# Designing a nanobody against a Tsi6 domain-containing protein

How can a binder cover nonpolar side chains that lie among charged ones? This is the problem posed by a largely helical site on a Tsi6 domain-containing protein from Bacteroidota, where methionine, valine and leucine sit beside glutamate and lysine.

The target sequence, possibly one domain of the protein: MTNTENLRNACEAASQVFAKINKGRYIDLQSKLEYCIGSYDHDKNPVGLYEFGEVAVMELKAFKEQNPRKVNKKIIEDLEKSLKS

The starting nanobody, 121 residues long: EVQLVESGGGLVQPGGSLRLSCAASGRTSGVILLGWFRQAPGKGRELVASIFIRFGTTYYPDSVEGRFTISRDNAKRMVYLQMNSLRAEDTAVYYCAALAILPGGRLEIYWGQGTQVTVSS

Here is the predicted structure of the unmutated complex.
Amino acid sequence: MTNTENLRNACEAASQVFAKINKGRYIDLQSKLEYCIGSYDHDKNPVGLYEFGEVAVMELKAFKEQNPRKVNKKIIEDLEKSLKS
Amino acid sequence: EVQLVESGGGLVQPGGSLRLSCAASGRTSGVILLGWFRQAPGKGRELVASIFIRFGTTYYPDSVEGRFTISRDNAKRMVYLQMNSLRAEDTAVYYCAALAILPGGRLEIYWGQGTQVTVSS
Repeated sequence: MTNTENLRNACEAASQVFAKINKGRYIDLQSKLEYCIGSYDHDKNPVGLYEFGEVAVMELKAFKEQNPRKVNKKIIEDLEKSLKS
Repeated sequence: EVQLVESGGGLVQPGGSLRLSCAASGRTSGVILLGWFRQAPGKGRELVASIFIRFGTTYYPDSVEGRFTISRDNAKRMVYLQMNSLRAEDTAVYYCAALAILPGGRLEIYWGQGTQVTVSS
């Protein structure tokens, strides 16, 4: 699996976490992530995934500081690995 | 280590404006994303603006889009939040935040101490 496909899958996992955490609070970011996933699936351009993957890491780390059991560490780690490339 | 210091908070009437500043210092070379969060009493921390360092792309949630603008001055290592058309629900402590790549590739978030913004008549 290519690094950008790993990034795509990590962003999808993050989107699902945001959907579970708080219905209204993360709707905008979740929508941006889903748009970027769909765009990547269509033309394989990963720019949006890199940009909103970084925002997702920031949001997930902030949320996990106050809610450590509600975010699986692996989700953040997978994003971090994919964003380094 | 990245140090962030916010300023510019205060009391303002509804409809008013404020400009927040954040001075970044320390090992800023790894910073890839800068942002502003806010936290109202009894609520969780909420991202209200971010700017991607490499391309300058900005992101705002719908609740503040059109009213808030993030910008930066690379030479001064400053990031700003212009807040216009302020409402009572914007009352919160505002935190500057930086996401940085550490040696070894881990991403770390750094926080300022926060600055109080109060919107009240």

Numbering runs sequentially along each chain, without an antibody scheme, and CDR1 to CDR3 are the nanobody's variable loops. All structures here are computed predictions, and the outcomes are calculated from their interfaces rather than measured. Each step mutates the parent, meaning the best design so far, and is compared with it.

## CDR2 and the base of CDR3

What happens on changing T to S at position 57, in CDR2?

The modelled interface holds about level, and the parent stays. Serine keeps the hydrogen bond to target E51 but, lacking threonine's methyl group, no longer packs against it. Elsewhere, binder E46 gains a salt bridge to target R25, while binder R45 loses one to target E65.

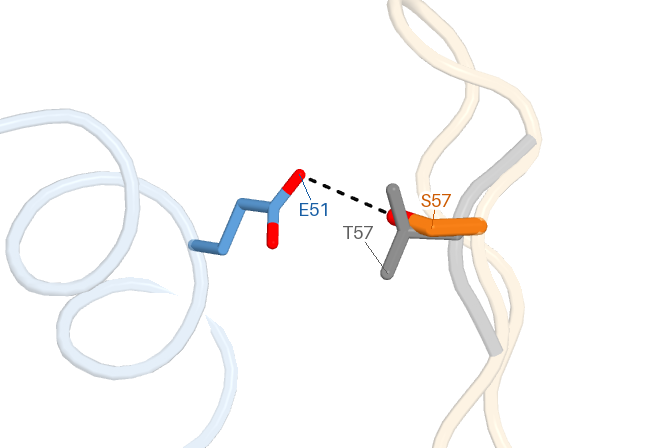
T to S at position 57 beside target E51, with the old side chain gray, the new one orange and target residues blue. Only one of the repeated predictions is pictured each time, with dashes for its possible hydrogen bonds; a bond that most other predictions lack is treated as absent in the text.

What does I to L at position 109, in CDR3, do?

It improves the modelled interface greatly, and this design becomes the parent. Isoleucine rests against target K61, whereas leucine also reaches M58 and A62. Binder L47 gains contact with M58 too. Since the two side chains are isomers, the likely explanation is shape: branching farther from the backbone seems to suit this stretch of helix.

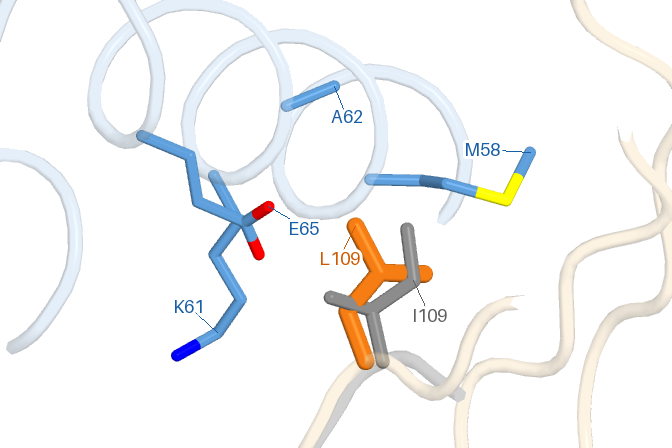
I to L at position 109, with target M58, K61, A62 and E65.

How does CDR2 take F to Y at position 52 together with F to M at position 55?

The modelled interface deteriorates sharply, and both mutations are dropped. In the parent, binder F52 lies against target E51 and E54, while binder F55 only grazes E51. The variant cannot be placed reliably on the target, so contacts cannot show which mutation is responsible.

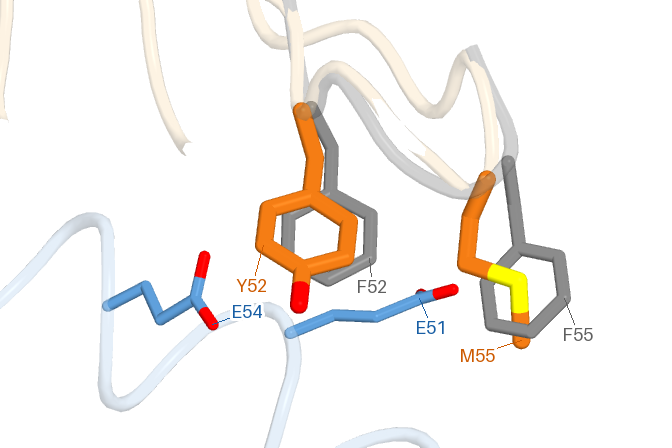
F to Y at position 52 and F to M at position 55, laid onto the parent's pose near target E51 and E54.

## The loops along the target's helices

What follows from Y to W at position 59, in CDR2, with L to K at position 107, in CDR3?

A large deterioration of the modelled interface leaves the parent in place. Tryptophan keeps contact with target D28, L29 and F52, but loses K32, V55 and tyrosine's hydrogen bond to the L29 backbone. Lysine gains a salt bridge to target E54 while giving up V57 and a backbone hydrogen bond to E80. Either mutation could account for the result.

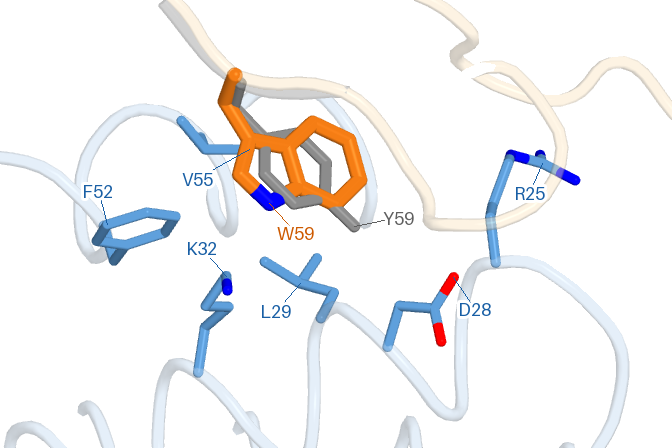
Y to W at position 59, with target R25, D28, L29, K32, F52 and V55.

What about L to V at position 33, in CDR1, paired with T to S at position 57?

The modelled interface becomes much worse, so neither is kept. The shorter valine still touches target E54 and M58 but misses V55, and serine again bonds to target E51 without packing on it. The serine mutation made little difference alone, but on an earlier parent, so valine cannot be singled out.

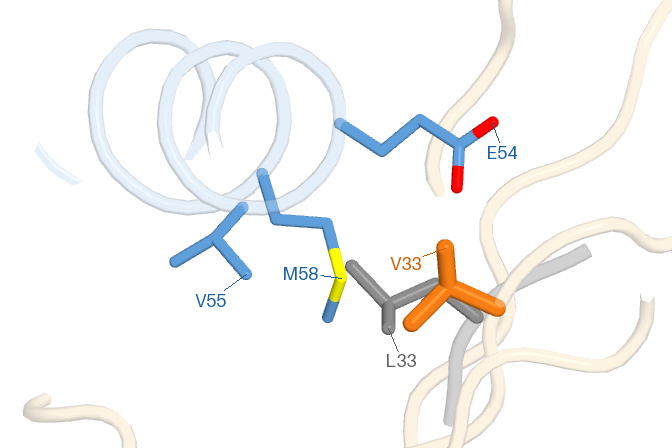
L to V at position 33, with target E54, V55 and M58.

How does CDR3 respond to G to F at position 105 and L to I at position 107?

The pair is discarded, as the modelled interface deteriorates markedly. Both new residues touch target K84, and position 105 forms a backbone hydrogen bond to it. However, position 107 loses its contact with target V57 and its backbone hydrogen bond to E80. These and other losses may outweigh the gains at K84.

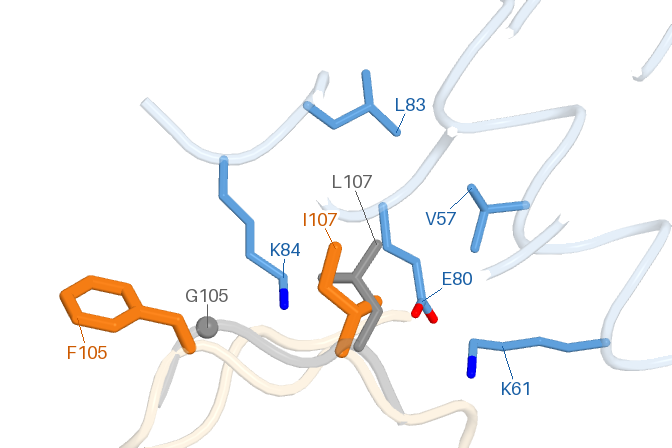
L to I at position 107 and G to F at position 105, with target V57, K61, E80, L83 and K84.

What is the effect of L to H at position 109?

The modelled interface deteriorates severely, and leucine stays. Leucine covers target M58, K61 and A62, while the histidine variant yields no dependable arrangement of the complex. A flat, polar ring is plausibly a poor match for a spot that distinguishes even leucine from isoleucine.

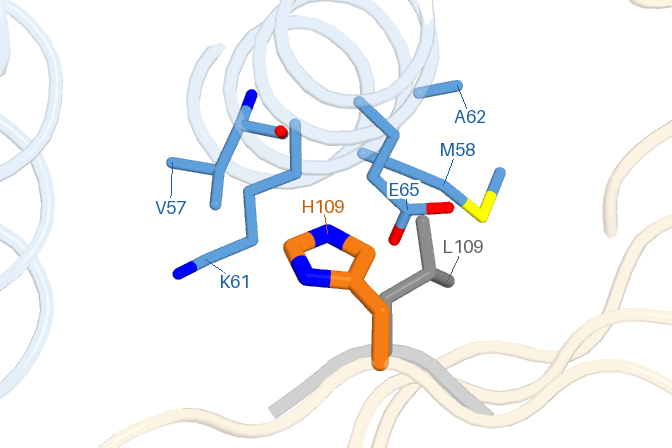
L to H at position 109, laid onto the parent's pose near target V57, M58, K61, A62 and E65.

And L to V at position 99, also in CDR3?

Here the modelled interface worsens greatly, and the parent is retained. Leucine sits against target V57, but with valine the prediction settles on no trustworthy placement. The extra reach of leucine may be needed, though there are no new contacts to confirm this.

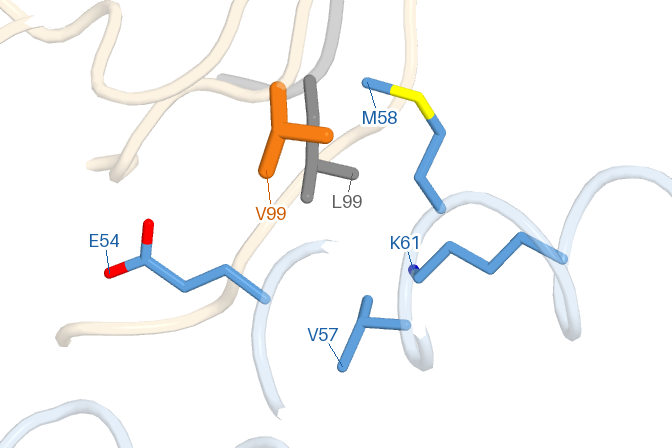
L to V at position 99, with target E54, V57, M58 and K61.

What comes of Y to L at position 59?

The modelled interface deteriorates steeply, so the mutation is set aside. Tyrosine spans target D28, L29, K32, F52 and V55 and hydrogen-bonds to the L29 backbone. Leucine retains only target F52, apparently too short to bridge these helical segments and lacking a hydroxyl for the bond.

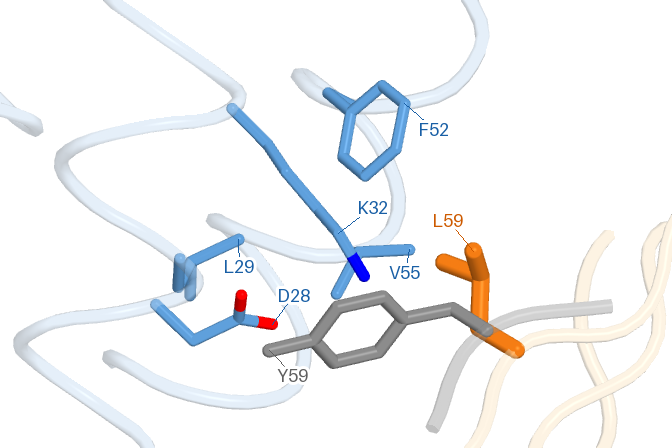
Y to L at position 59, with target D28, L29, K32, F52 and V55.

How does Y to S at position 59 compare with the parent?

It also makes the modelled interface far worse, and tyrosine remains. Serine touches target F52 and hydrogen-bonds to K32, as does the backbone of binder Y60, but most of the ring's packing disappears. Tyrosine's value seems to lie in combining a broad surface with a hydroxyl at its far end.

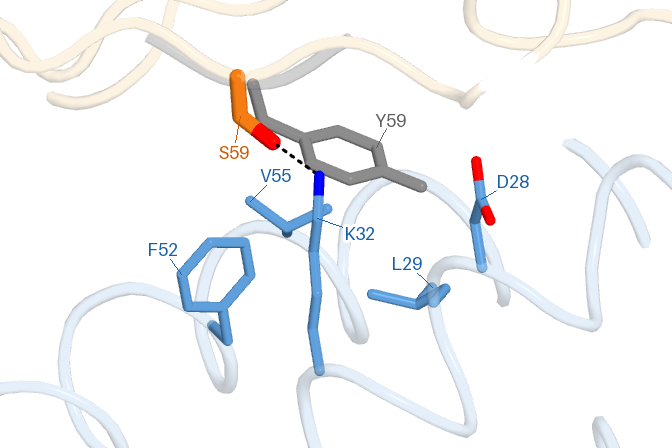
Y to S at position 59, with target D28, L29, K32, F52 and V55.

## Around the target's glutamates

What results from L to Q at position 107?

The modelled interface improves, and the variant becomes the parent. Glutamine gives up leucine's contact with target V57 but adds a hydrogen bond to E54, keeping the backbone hydrogen bonds to K61 and E80. Both the lysine and isoleucine variants lack that bond to E80. Glutamine may help because it offers E54 a polar partner without disturbing the loop's backbone contacts.

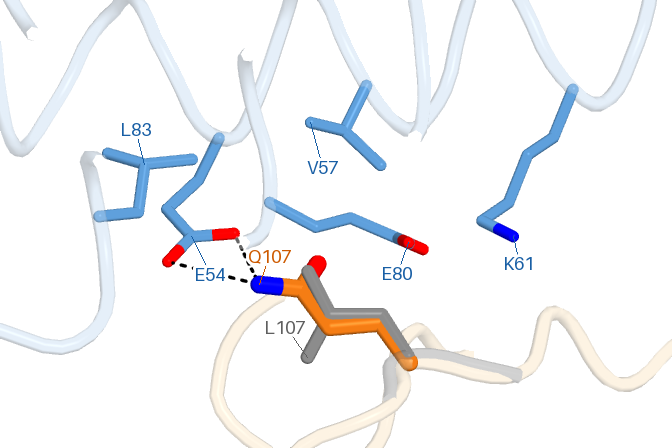
L to Q at position 107, with target E54, V57, K61, E80 and L83.

What do V to I at position 31, in CDR1, and R to G at position 106, in CDR3, bring?

The modelled interface is essentially unchanged, and neither is carried forward. Position 31 has no consistent target contact with either side chain. Arginine at 106 merely brushes target E80, and glycine skims E80 and K84, so both positions appear peripheral.

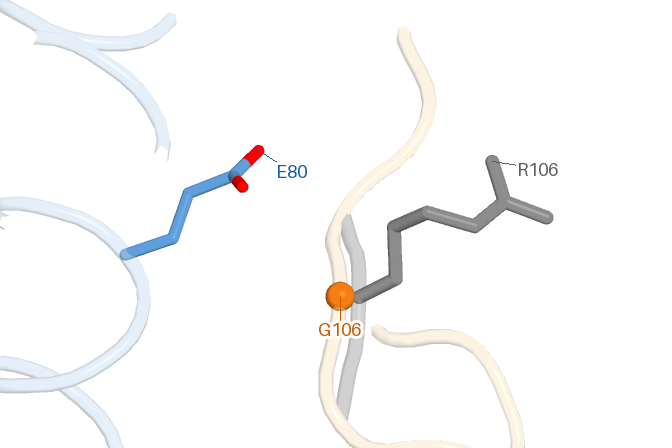
R to G at position 106, with target E80.

What happens with I to T at position 32, in CDR1, and F to T at position 52, in CDR2?

Together they improve the modelled interface, and both pass into the parent. Previously, isoleucine pressed against target E54, and phenylalanine against E51 and E54. Now binder T32 hydrogen-bonds to E54, and T52 both bonds to and packs against E51. Hydroxyls probably suit these carboxylates better than hydrocarbon does, although neither mutation can be credited alone. The gain comes despite lost framework contacts with target Q66.

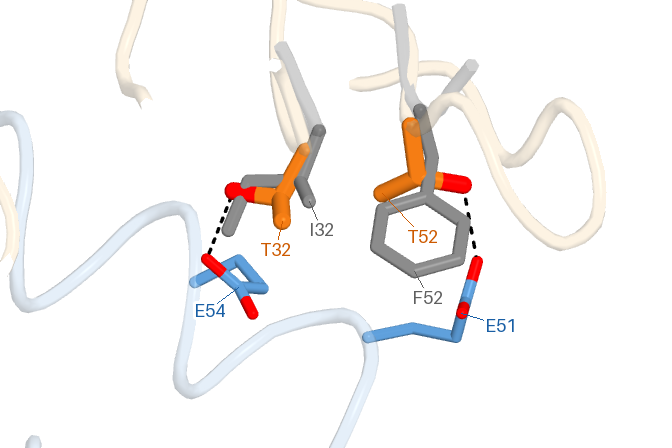
F to T at position 52 and I to T at position 32, with target E51 and E54.

## CDR1 near target M58

What does L to M at position 34 do?

The modelled interface stays much as it is, and so the parent stands. Leucine and methionine alike make only marginal contact with target M58, which probably leaves this side chain little influence.

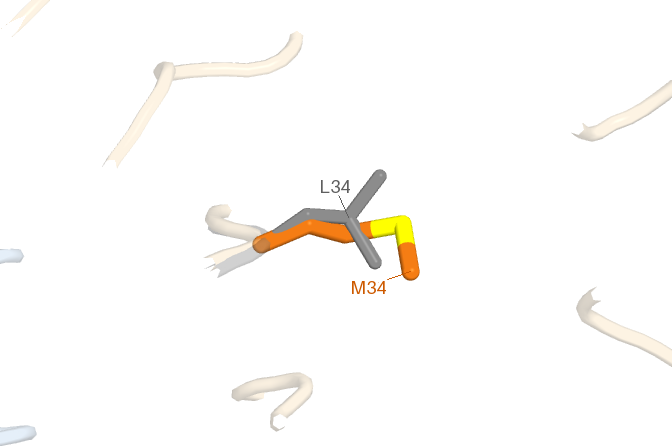
L to M at position 34, with no target residue close enough to draw.

What about the neighboring mutation, G to L at position 35?

The modelled interface deteriorates drastically, and glycine is kept. Glycine scarcely meets target M58, and the leucine variant has no reliably predicted position on the target. One possibility is that having no side chain here leaves room for M58 or for the binder's own packing.

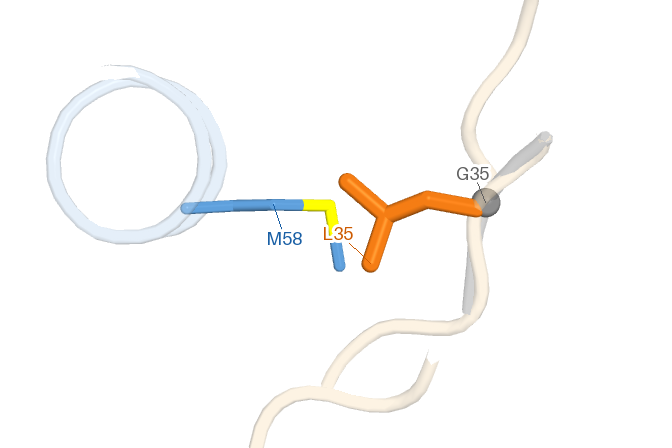
G to L at position 35, laid onto the parent's pose beside target M58.

How does L to W at position 34 fare?

There is no appreciable change in the modelled interface, and the parent keeps leucine. Even tryptophan hardly reaches target M58, which suggests that this side chain points away from the target.

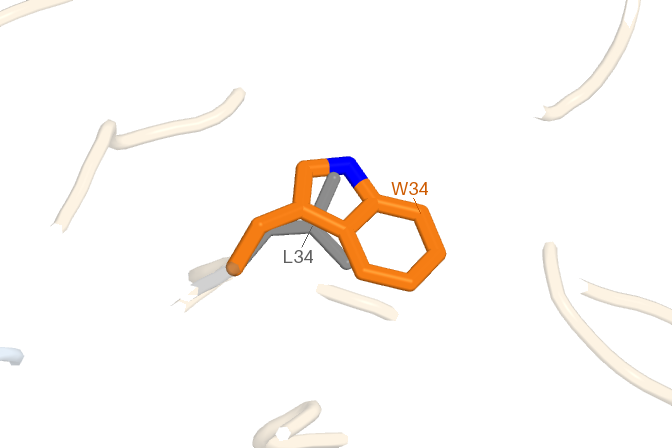
L to W at position 34, with no target residue near enough to show.

## The rim and the central helix

What follows from G to R at position 105, in CDR3?

The modelled interface remains about level, and the mutation is not adopted. Where glycine only grazes target K84, arginine packs against it and forms a backbone hydrogen bond. Why these added contacts bring no gain is unclear.

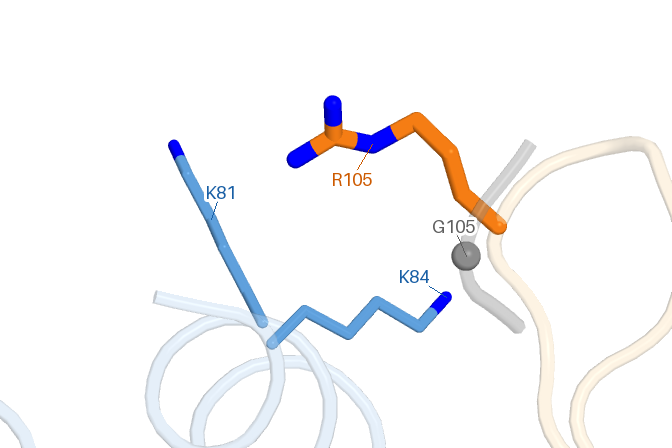
G to R at position 105, with target K81 and K84.

What is the effect of L to V at position 33 with T to V at position 52?

They leave the modelled interface roughly as it is, so the parent stays. Binder V33 again misses target V55. Position 52 trades its hydrogen bond and packing at target E51 for packing on E54, while binder T32 loses its bond to E54 and binder F55 gains contact with target Y50. Gains may offset losses, and the cost of valine at 33, if any, seems to depend on its surroundings.

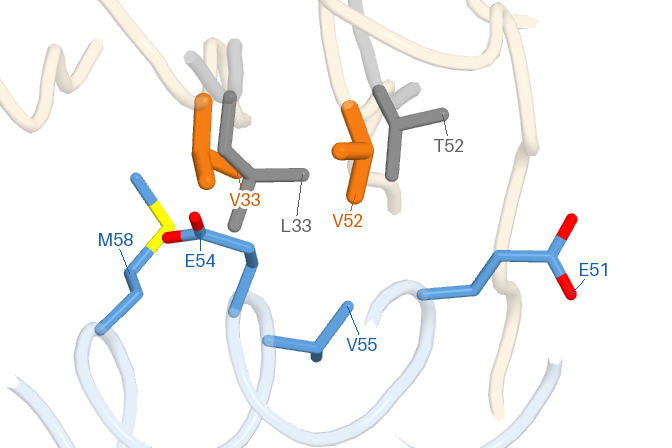
L to V at position 33 and T to V at position 52, with target E51, E54, V55 and M58.

## The whole interface

Which design comes out best?

It carries I to T at position 32, F to T at position 52, L to Q at position 107 and I to L at position 109. Its modelled interface is greatly improved over the start and is predicted with confidence.

Its sequence: EVQLVESGGGLVQPGGSLRLSCAASGRTSGVTLLGWFRQAPGKGRELVASITIRFGTTYYPDSVEGRFTISRDNAKRMVYLQMNSLRAEDTAVYYCAALAILPGGRQELYWGQGTQVTVSS

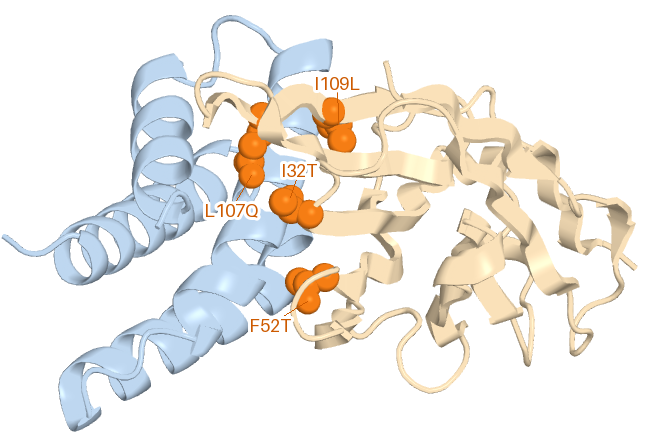
The whole complex, with the target pale blue, the binder pale orange and side chains that differ from the start as orange spheres.

What does this target want from a binder?

The predictions favor closely fitted nonpolar side chains over target V55, V57, M58 and A62. Leucine is preferred at binder positions 99 and 109, supported by L33 and framework F37 and W111. At binder position 59 they favor tyrosine, whose ring spans helical segments while it hydrogen-bonds to the backbone of target L29.

Facing target E51 and E54, they favor neutral hydrogen-bond donors: the threonine pair at binder positions 32 and 52, and glutamine at 107 with its backbone bonds to target K61 and E80 intact.

The predictions argue against shortening binder L99, putting histidine at 109, replacing Y59 with a smaller residue or filling position 35 with leucine. The mutations tried at binder positions 31, 34, 105 and 106 offer no predicted gain, even when they add contacts.